# Minibinder replacements at the surface of a TetR/AcrR regulator

The binder covers a mostly helical surface on a TetR/AcrR family transcriptional regulator from Actinomycetes. At its center, a proline-glycine turn links a helix bearing tyrosine and arginines to another bearing lysine, phenylalanine and glutamate.

Target sequence: MAANPANQTLDESAEAEVSKGGRPRDPALDEVIIKATRRRLVLDGYSKMTLGDIAADAGVTRPTLYRRWPGKFELVVDALDYGFREQRNTYPNLNLDELPPLEAFTEAVRRLDPTYFNPDAMVLMGNFMGETIRTPGLMAILSEHAVEPRVNLLERTLANLQDRGAVKQGIDKSTIASMCFGSYFAAFLRADTDRAGLAEKVVQAIWPAIAVDPG

Starting minibinder, 67 residues: LGVFKSAEELRRFVAAVFKDDAKDPEFDPEEVMDEILSMSYEEQEALVRTALRLFRKYGLLEVRGLL

Folding the sequences together gives this model.
């Protein structure tokens, strides 16, 4: 699976954020530590995970972590950025702006799936929601670093489709994007093991209401 | 002491920034302080700047910091 050009553009933005403050010194080592952190976020959640356990899982010492991340909160921010960046790298190499309108909308809805590449991502997000009261700021970093980048892609796609005359002008793009994103959580909560084609089913339900010519 | 004016300033920084890590009974703030002090001035400055920016952005910082 080749790298997606859109993923490369987002990677440049993520690299700028990661390199600010001079923090990463060895990207390969940082990746190992981040993967161990994501595993602990799934298994233990934020409050119970410790830098000591993450260091042991990653095969590094605690001092190695201390000089790279001042505390587990900052490590988690980078772990969220990594997760979205990795998912983005698995997208088909498609320019959504040039696809037929229904195909562009469908692909944007597929990319909203938190489990597109990482099946544990839904559990990770659930653990953040469960910690909202205990740990202020976790929902803000989840929203900014994991949720909004996905939702913004669909909103931009809808705006482009409006510009192309394919989608109605008077729609609430934010609410539509939230409905599409939420459908993946609802499927998970209902323990629906047959999630094949969920994006297409969501599109079939929504597209007739927003398309200029639903076909 | 690099970017820190005193050991007490460094200790306050560590206490604030590693607040959630300190809930681990095996966490040792002296180990963190020692590691930070072993870094170059530029590395310390980058670490401090990134930590303060993120914690202030999300409303989590309760320390009167280096600034």
């Amino acid at each position: 699976m080749a790298a997606n050009p859109a993923n490369q553009t987002l990677d440049e933005s993520a690299e700028a954020e990661v390199s600010k403050g001079g923090r990463p010194r060895d990207p390969a080592l940082d990746e190992v530590i981040i993967k161990a952190t994501r595993r602990r976020l799934v298994l233990d959640g934020y409050s119970k995970m410790t830098l000591g356990d993450i260091a042991a899982d990653a095969g590094v010492t605690r001092p190695t972590l201390y000089r790279r991340w001042p505390g587990k909160f900052e490590l988690v921010v980078d772990a969220l950025d990594y997760g979205f960046r990795e998912q983005r790298n698995t997208y088909p190499n498609l320019n959504l702006d040039e696809l037929p309108p229904l195909e562009a909308f469908t692909e944007a809805v597929r990319r909203l799936d938190p489990t597109y590449f990482n099946p544990d991502a839904m559990v990770l997000m659930g653990n953040f929601m469960g910690e909202t009261i205990r740990t202020p700021g976790l929902m803000a970093i989840l929203s900014e670093h994991a949720v909004e980048p996905r939702v913004n892609l669909l909103e931009r796609t809808l705006a482009n489709l409006q510009d192309r005359g394919a989608v109605k002008q008077g729609i609430d793009k934010s609410t539509i994007a939230s409905m599409c994103f939420g459908s993946y959580f609802a499927a998970f909560l209902r323990a629906d093991t047959d999630r094949a084609g969920l994006a297409e089913k969501v599109v079939q339900a929504i597209w007739p209401a927003i398309a200029v010519d639903p076909g | 002491l690099g970017v820190f004016k005193s050991a007490e300033e460094l200790r306050r920084f560590v206490a604030a920034v590693f607040k959630d890590d300190a809930k681990d009974p095996e966490f040792d703030p002296e180990e963190v302080m020692d590691e930070i002090l072993s870094m170059s001035y530029e590395e310390q400055e980058a670490l401090v700047r990134t930590a303060l920016r993120l914690f202030r952005k999300y409303g989590l910082l309760e320390v009167r910091g280096l600034l």

Binder helix 1 lies against target L51 and P70 to K72, helix 2 against target P63, Y66 and R67, and helix 3 runs from target P70 past F73 to E144. All structures and binding changes here are a computational model's predictions, not observations. Each step modifies the reference, the best design so far, and is compared with it.

## Step 1: E35W, M39I, F55M

Together, E35W, M39I and F55M are computed to be strongly unfavorable, so the start remains the reference. There, binder E35 forms a salt bridge with target R67, binder M39 rests against the same arginine, and binder F55 makes no consistent contact. The variant cannot be placed reliably, and no single replacement can be blamed.

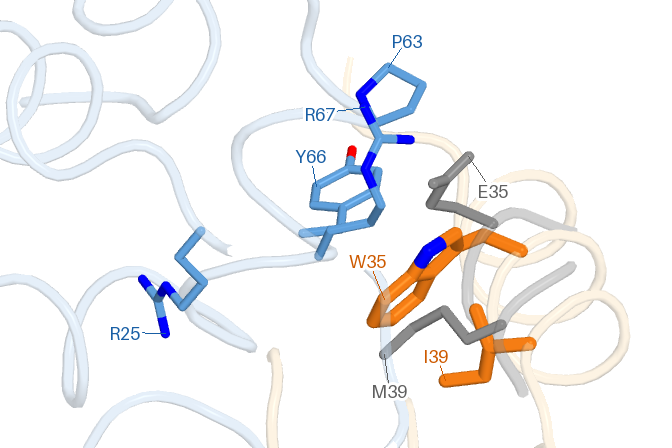
E35W and M39I near target P63, Y66 and R67, with old side chains gray, new ones orange and target residues blue. Each close-up shows one of several predicted models, with close polar atoms joined by dashes; only those that persist from model to model count as bonds in the text.

## Step 2: L47K

L47K is computed to be favorable and enters the reference. The leucine, on helix 3, lies against target W69 and P70. Lysine instead runs along target R67 and hydrogen-bonds to the backbone of R67 and R68, while binder S38 and E43 gain polar contacts with R67. A long side chain ending in a hydrogen-bond donor probably suits this accessible backbone.

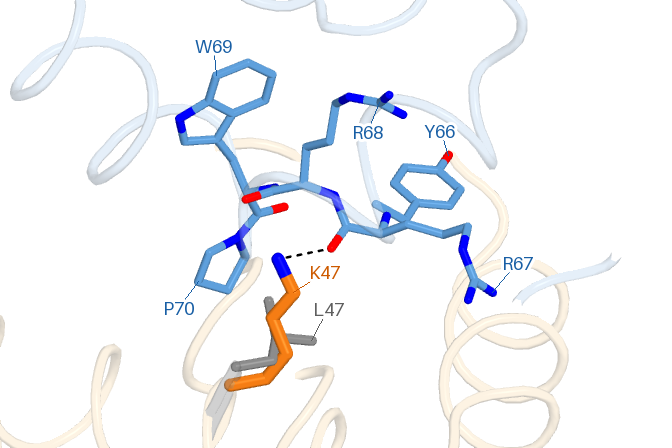
L47K beside target Y66 through P70.

## Step 3: D20W, E26Y, T50N

The set D20W, E26Y and T50N is computed to be strongly unfavorable and is dropped. In the reference, binder D20 hydrogen-bonds to target Y46, binder E26 pairs with target R62, and binder T50 grazes target E74. No dependable binding geometry emerges for the variant, perhaps because two engaged carboxylates give way to bulky rings.

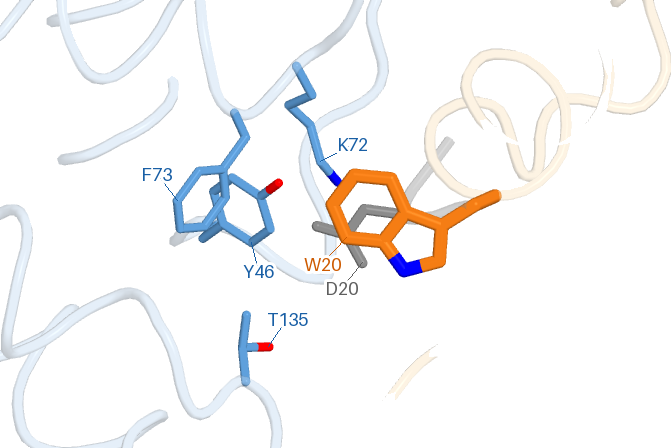
D20W with target Y46, K72, F73 and T135.

## Step 4: E31I, E35V

Combining E31I with E35V is computed to be favorable, and both are carried forward. On helix 2, isoleucine keeps contact with target Y66 but not P63. Valine still covers target P63, Y66 and R67, without the salt bridge, which is evidently dispensable here. Elsewhere, binder D20 trades target Y46 for a salt bridge with target K72. Nonpolar side chains may suit the proline and tyrosine rings, though neither replacement is tested alone.

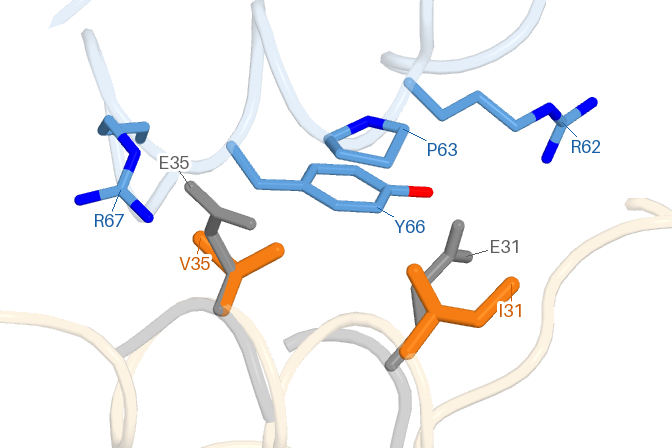
E31I and E35V facing target R62, P63, Y66 and R67.

## Step 5: K47E, A51L, L60Q

With K47E, A51L and L60Q, the change is computed to be strongly unfavorable, and the reference stands. Binder K47 now lies on target R67 and P70, near the like charge of target R25. Binder A51 and L60 lightly touch target P70 and F73, respectively. An acid might seem suited to those arginines, but the variant has no trustworthy placement, so contacts cannot explain the loss.

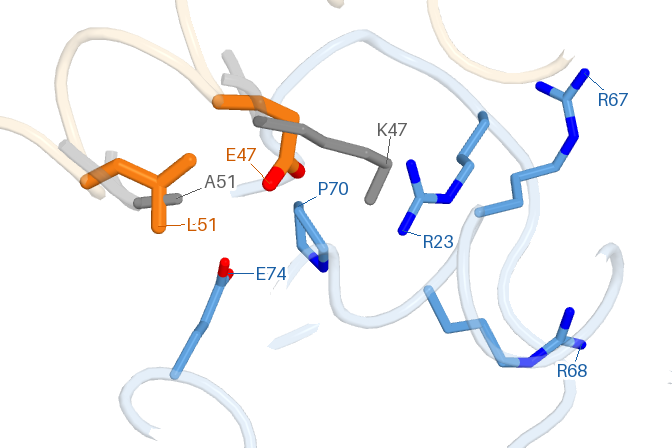
K47E and A51L among target R67, R68, P70 and E74.

## Step 6: K57R

K57R is computed to be unfavorable and is not kept. Either side chain forms a salt bridge from helix 3 to target E144, and binder L54 and Y58 even gain contacts in the variant. The contacts leave this result unexplained, but conserving a charge clearly need not conserve predicted binding.

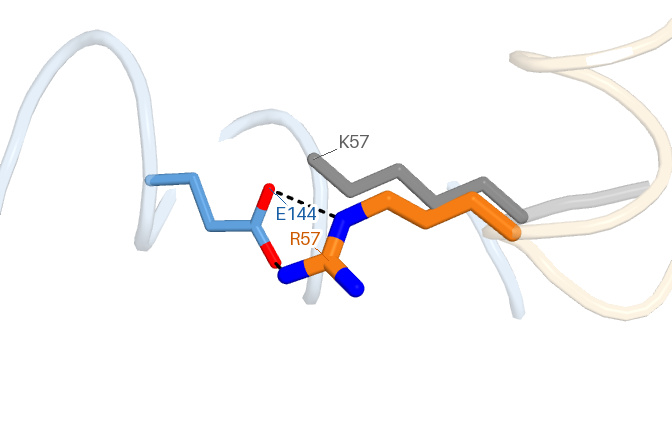
K57R opposite target E144.

## Step 7: F27I, K47M

The pair F27I and K47M is computed to be unfavorable, leaving the reference unchanged. Binder F27, in a loop, sits against target Y66, whereas isoleucine only brushes target L51, R62 and Y66. Methionine retains lysine's contacts with target R67 and P70 but has no donor at its tip. Losing either the ring or the amine could matter.

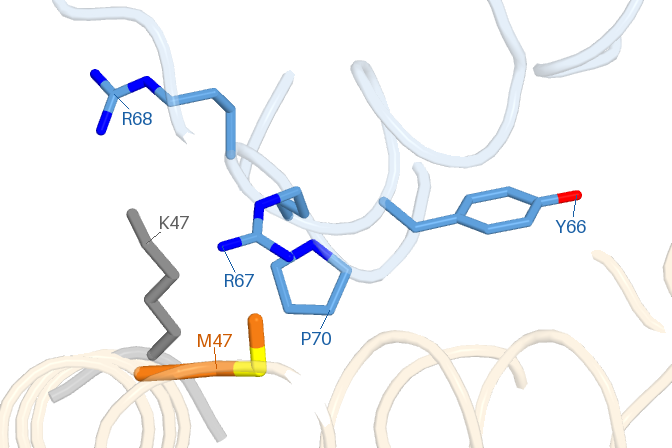
K47M alongside target Y66, R67, R68 and P70.

## Step 8: L54R

L54R is computed to be about neutral, so leucine stays. From helix 3, the leucine touches target E74; arginine adds a salt bridge to it and reaches target F73 and V77. Meanwhile, the bridge between binder D20 and target K72 disappears amid other shifts on helix 1, so gains and losses may cancel.

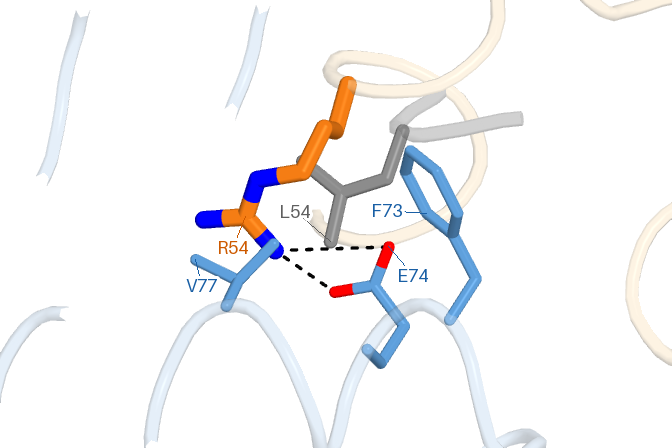
L54R with target F73, E74 and V77.

## Step 9: F18W, M39Q, A51I

Introducing F18W, M39Q and A51I is computed to be unfavorable, and none is retained. Binder F18, on helix 1, spans target L51, Y66 and P70, while tryptophan meets only P70 and G71. Glutamine has less contact with target R67 than methionine does, although isoleucine has more with target P70 than alanine. The losses plausibly outweigh that gain.

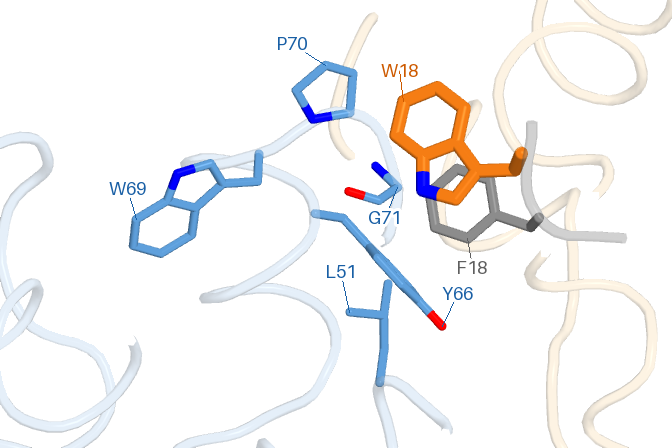
F18W amid target L51, Y66, P70 and G71.

## Step 10: F18H, L54S

F18H with L54S is computed to be unfavorable and is set aside. Histidine keeps target Y66, loses target L51 and hydrogen-bonds to the backbone of target P70. Serine, still touching target E74, adds a hydrogen bond to it. These new bonds apparently fail to repay the loss of two hydrophobic side chains, perhaps because polar groups must first shed water.

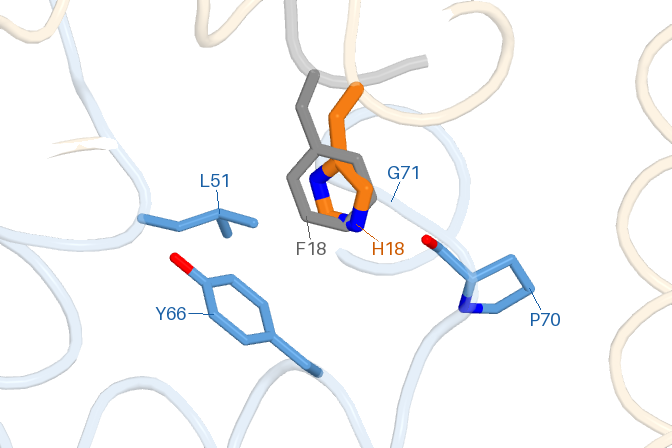
F18H near target L51, Y66, P70 and G71.

## Step 11: D20M

On its own, D20M is computed to be strongly unfavorable, and aspartate stays. In the reference, this helix 1 residue lies against target K72 and forms a salt bridge with it. Methionine cannot pair that way, and the variant's position on the target becomes uncertain. The short carboxylate appears important, which also fits step 3.

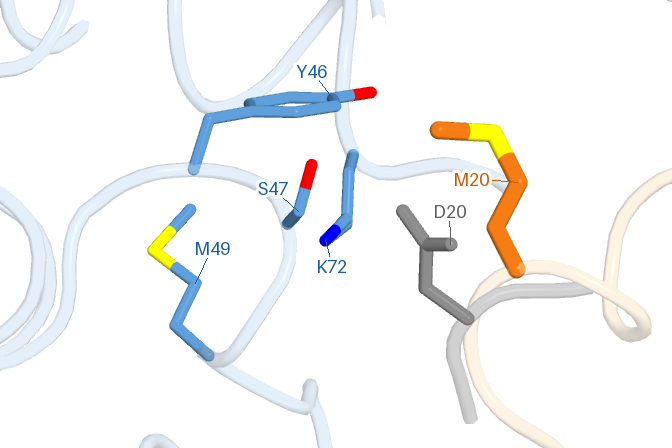
D20M, overlaid on the earlier design's pose, with target Y46, S47, M49 and K72.

## Step 12: E26D, I31E, K47Y

The combination E26D, I31E and K47Y is computed to be favorable and becomes the reference. Tyrosine keeps lysine's contacts with target R67 and P70, hydrogen-bonds to the backbone of target Y66, and removes a positive charge near target R25. The shorter binder D26 loses the salt bridge to target R62, while the restored binder E31 regains target P63. The tyrosine is a plausible contributor, but its effect is not isolated.

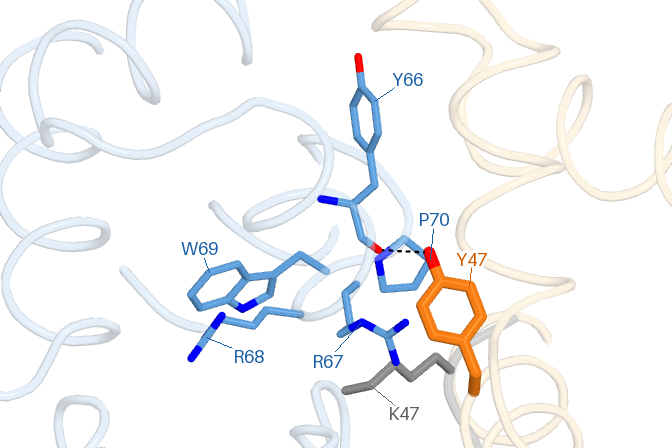
K47Y beside target Y66 through P70.

## Step 13: F18W, V32Y

Pairing F18W with V32Y is computed to be unfavorable, so the reference holds. Tryptophan gains target L51 but leaves target P70 and G71. Tyrosine keeps valine's contact with target Y66 and reaches target P70, bonding to its backbone. Binder D21 also loses its hydrogen bond to the target K72 backbone. Two enlarged side chains may be competing for one patch.

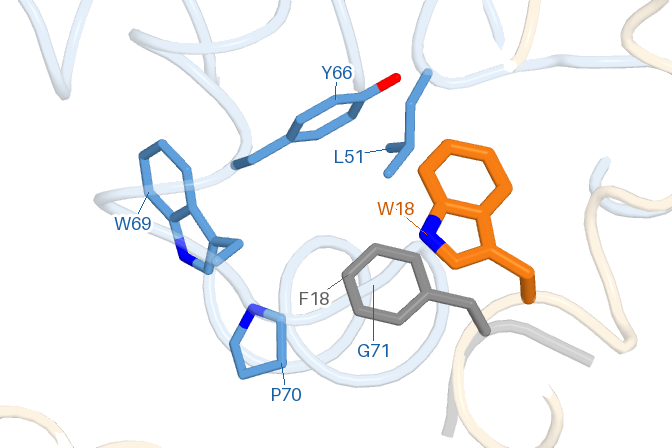
F18W with target L51, Y66, W69, P70 and G71.

## Step 14: D21F

D21F is computed to be strongly unfavorable and is discarded. The aspartate, on helix 1, nestles against target L51, G71 and K72 and hydrogen-bonds to the K72 backbone. Phenylalanine still touches L51 and K72 but cannot make that bond, and nearby binder D24 loses its salt bridge to target R62. The site seems to need a small hydrogen-bond acceptor.

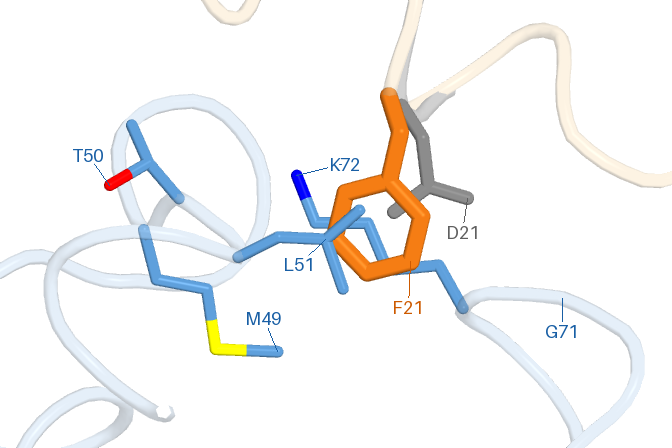
D21F among target T50, L51, G71 and K72.

## Step 15: E43I, A51T, Y58N

Taken together, E43I, A51T and Y58N are computed to be unfavorable and go no further. Binder Y58 lies across target F73, A140 and I141 and hydrogen-bonds to target E144 and H145; asparagine keeps only F73. Binder position 43 stays marginal, and threonine adds a hydrogen bond to target E74. Losing the tyrosine's network is the likeliest cause, though it is not tested separately.

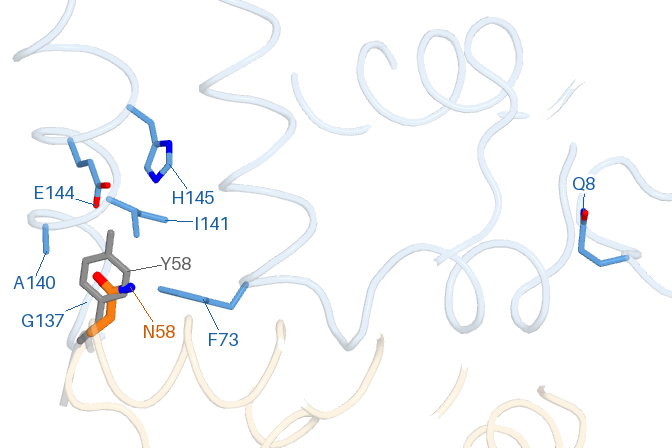
Y58N with target F73, A140, I141, E144 and H145.

## Step 16: D21H, L54Y

D21H plus L54Y is computed to be unfavorable, and neither is adopted. Like phenylalanine before it, histidine loses target G71 and the bond to the target K72 backbone. Tyrosine keeps target E74 and V77 and bonds to target H145, but both it and binder Y58 lose target F73. Either disturbance could account for the result.

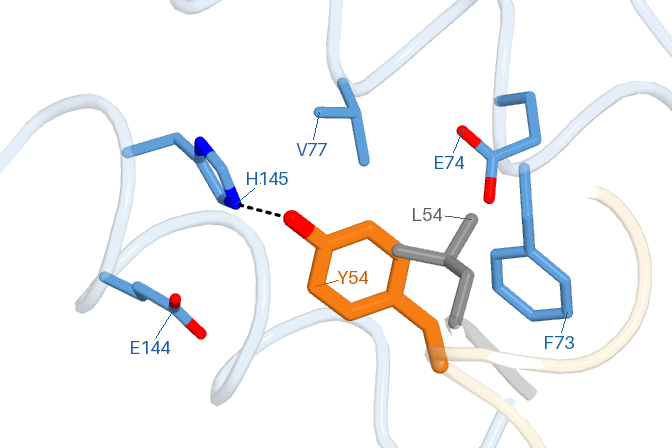
L54Y near target F73, E74, V77 and H145.

## Step 17: D26K, V32A

The effect of D26K and V32A is computed to be roughly neutral, and the reference is retained. Binder residue 26 only skims target R62 with either charge, and alanine still reaches target Y66 as valine does. Both positions seem to allow some latitude.

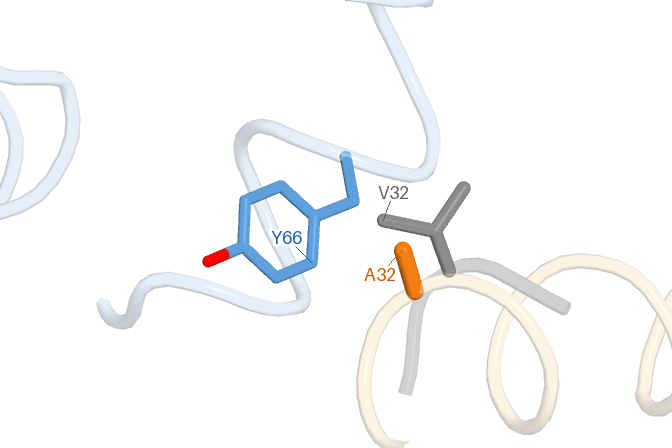
V32A against target Y66.

## The design carrying E26D, E35V and L47Y

The step 12 design ranks highest in the series. Its modelled interface is confident, and its net change from the start is computed to be strongly favorable.

Final sequence: LGVFKSAEELRRFVAAVFKDDAKDPDFDPEEVMDVILSMSYEEQEAYVRTALRLFRKYGLLEVRGLL

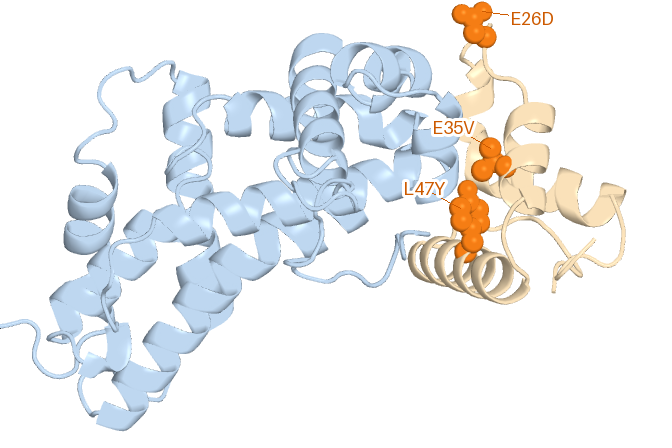
The whole final complex, with the target pale blue, the binder pale orange and side chains that differ from the start as orange spheres.

## What this target wants from a binder

The predictions favor aspartates at binder positions 20 and 21, the first meeting target Y46 and K72, the second the K72 backbone. This is the firmest lesson, since a single hydrophobic replacement at either carries a large computed penalty.

Around target P63, Y66, R67 and P70, they favor fitted, largely nonpolar packing: the best design has phenylalanine at binder 18 and 27, valine at 32 and 35, and methionine at 39, although these are only varied in combinations. Binder 47 does best with a long side chain able to donate a hydrogen bond to the target backbone, such as lysine or tyrosine. Toward target F73 and E144, the preferred designs keep binder Y58, and lysine over arginine at 57. Binder 54 accepts leucine or arginine.

The predictions argue against bulky replacements for the two aspartates, and against combinations that put tryptophan or histidine at binder 18 or shrink binder 58. They also caution against judging a replacement by one added salt bridge or hydrogen bond, since contacts elsewhere often shift with it.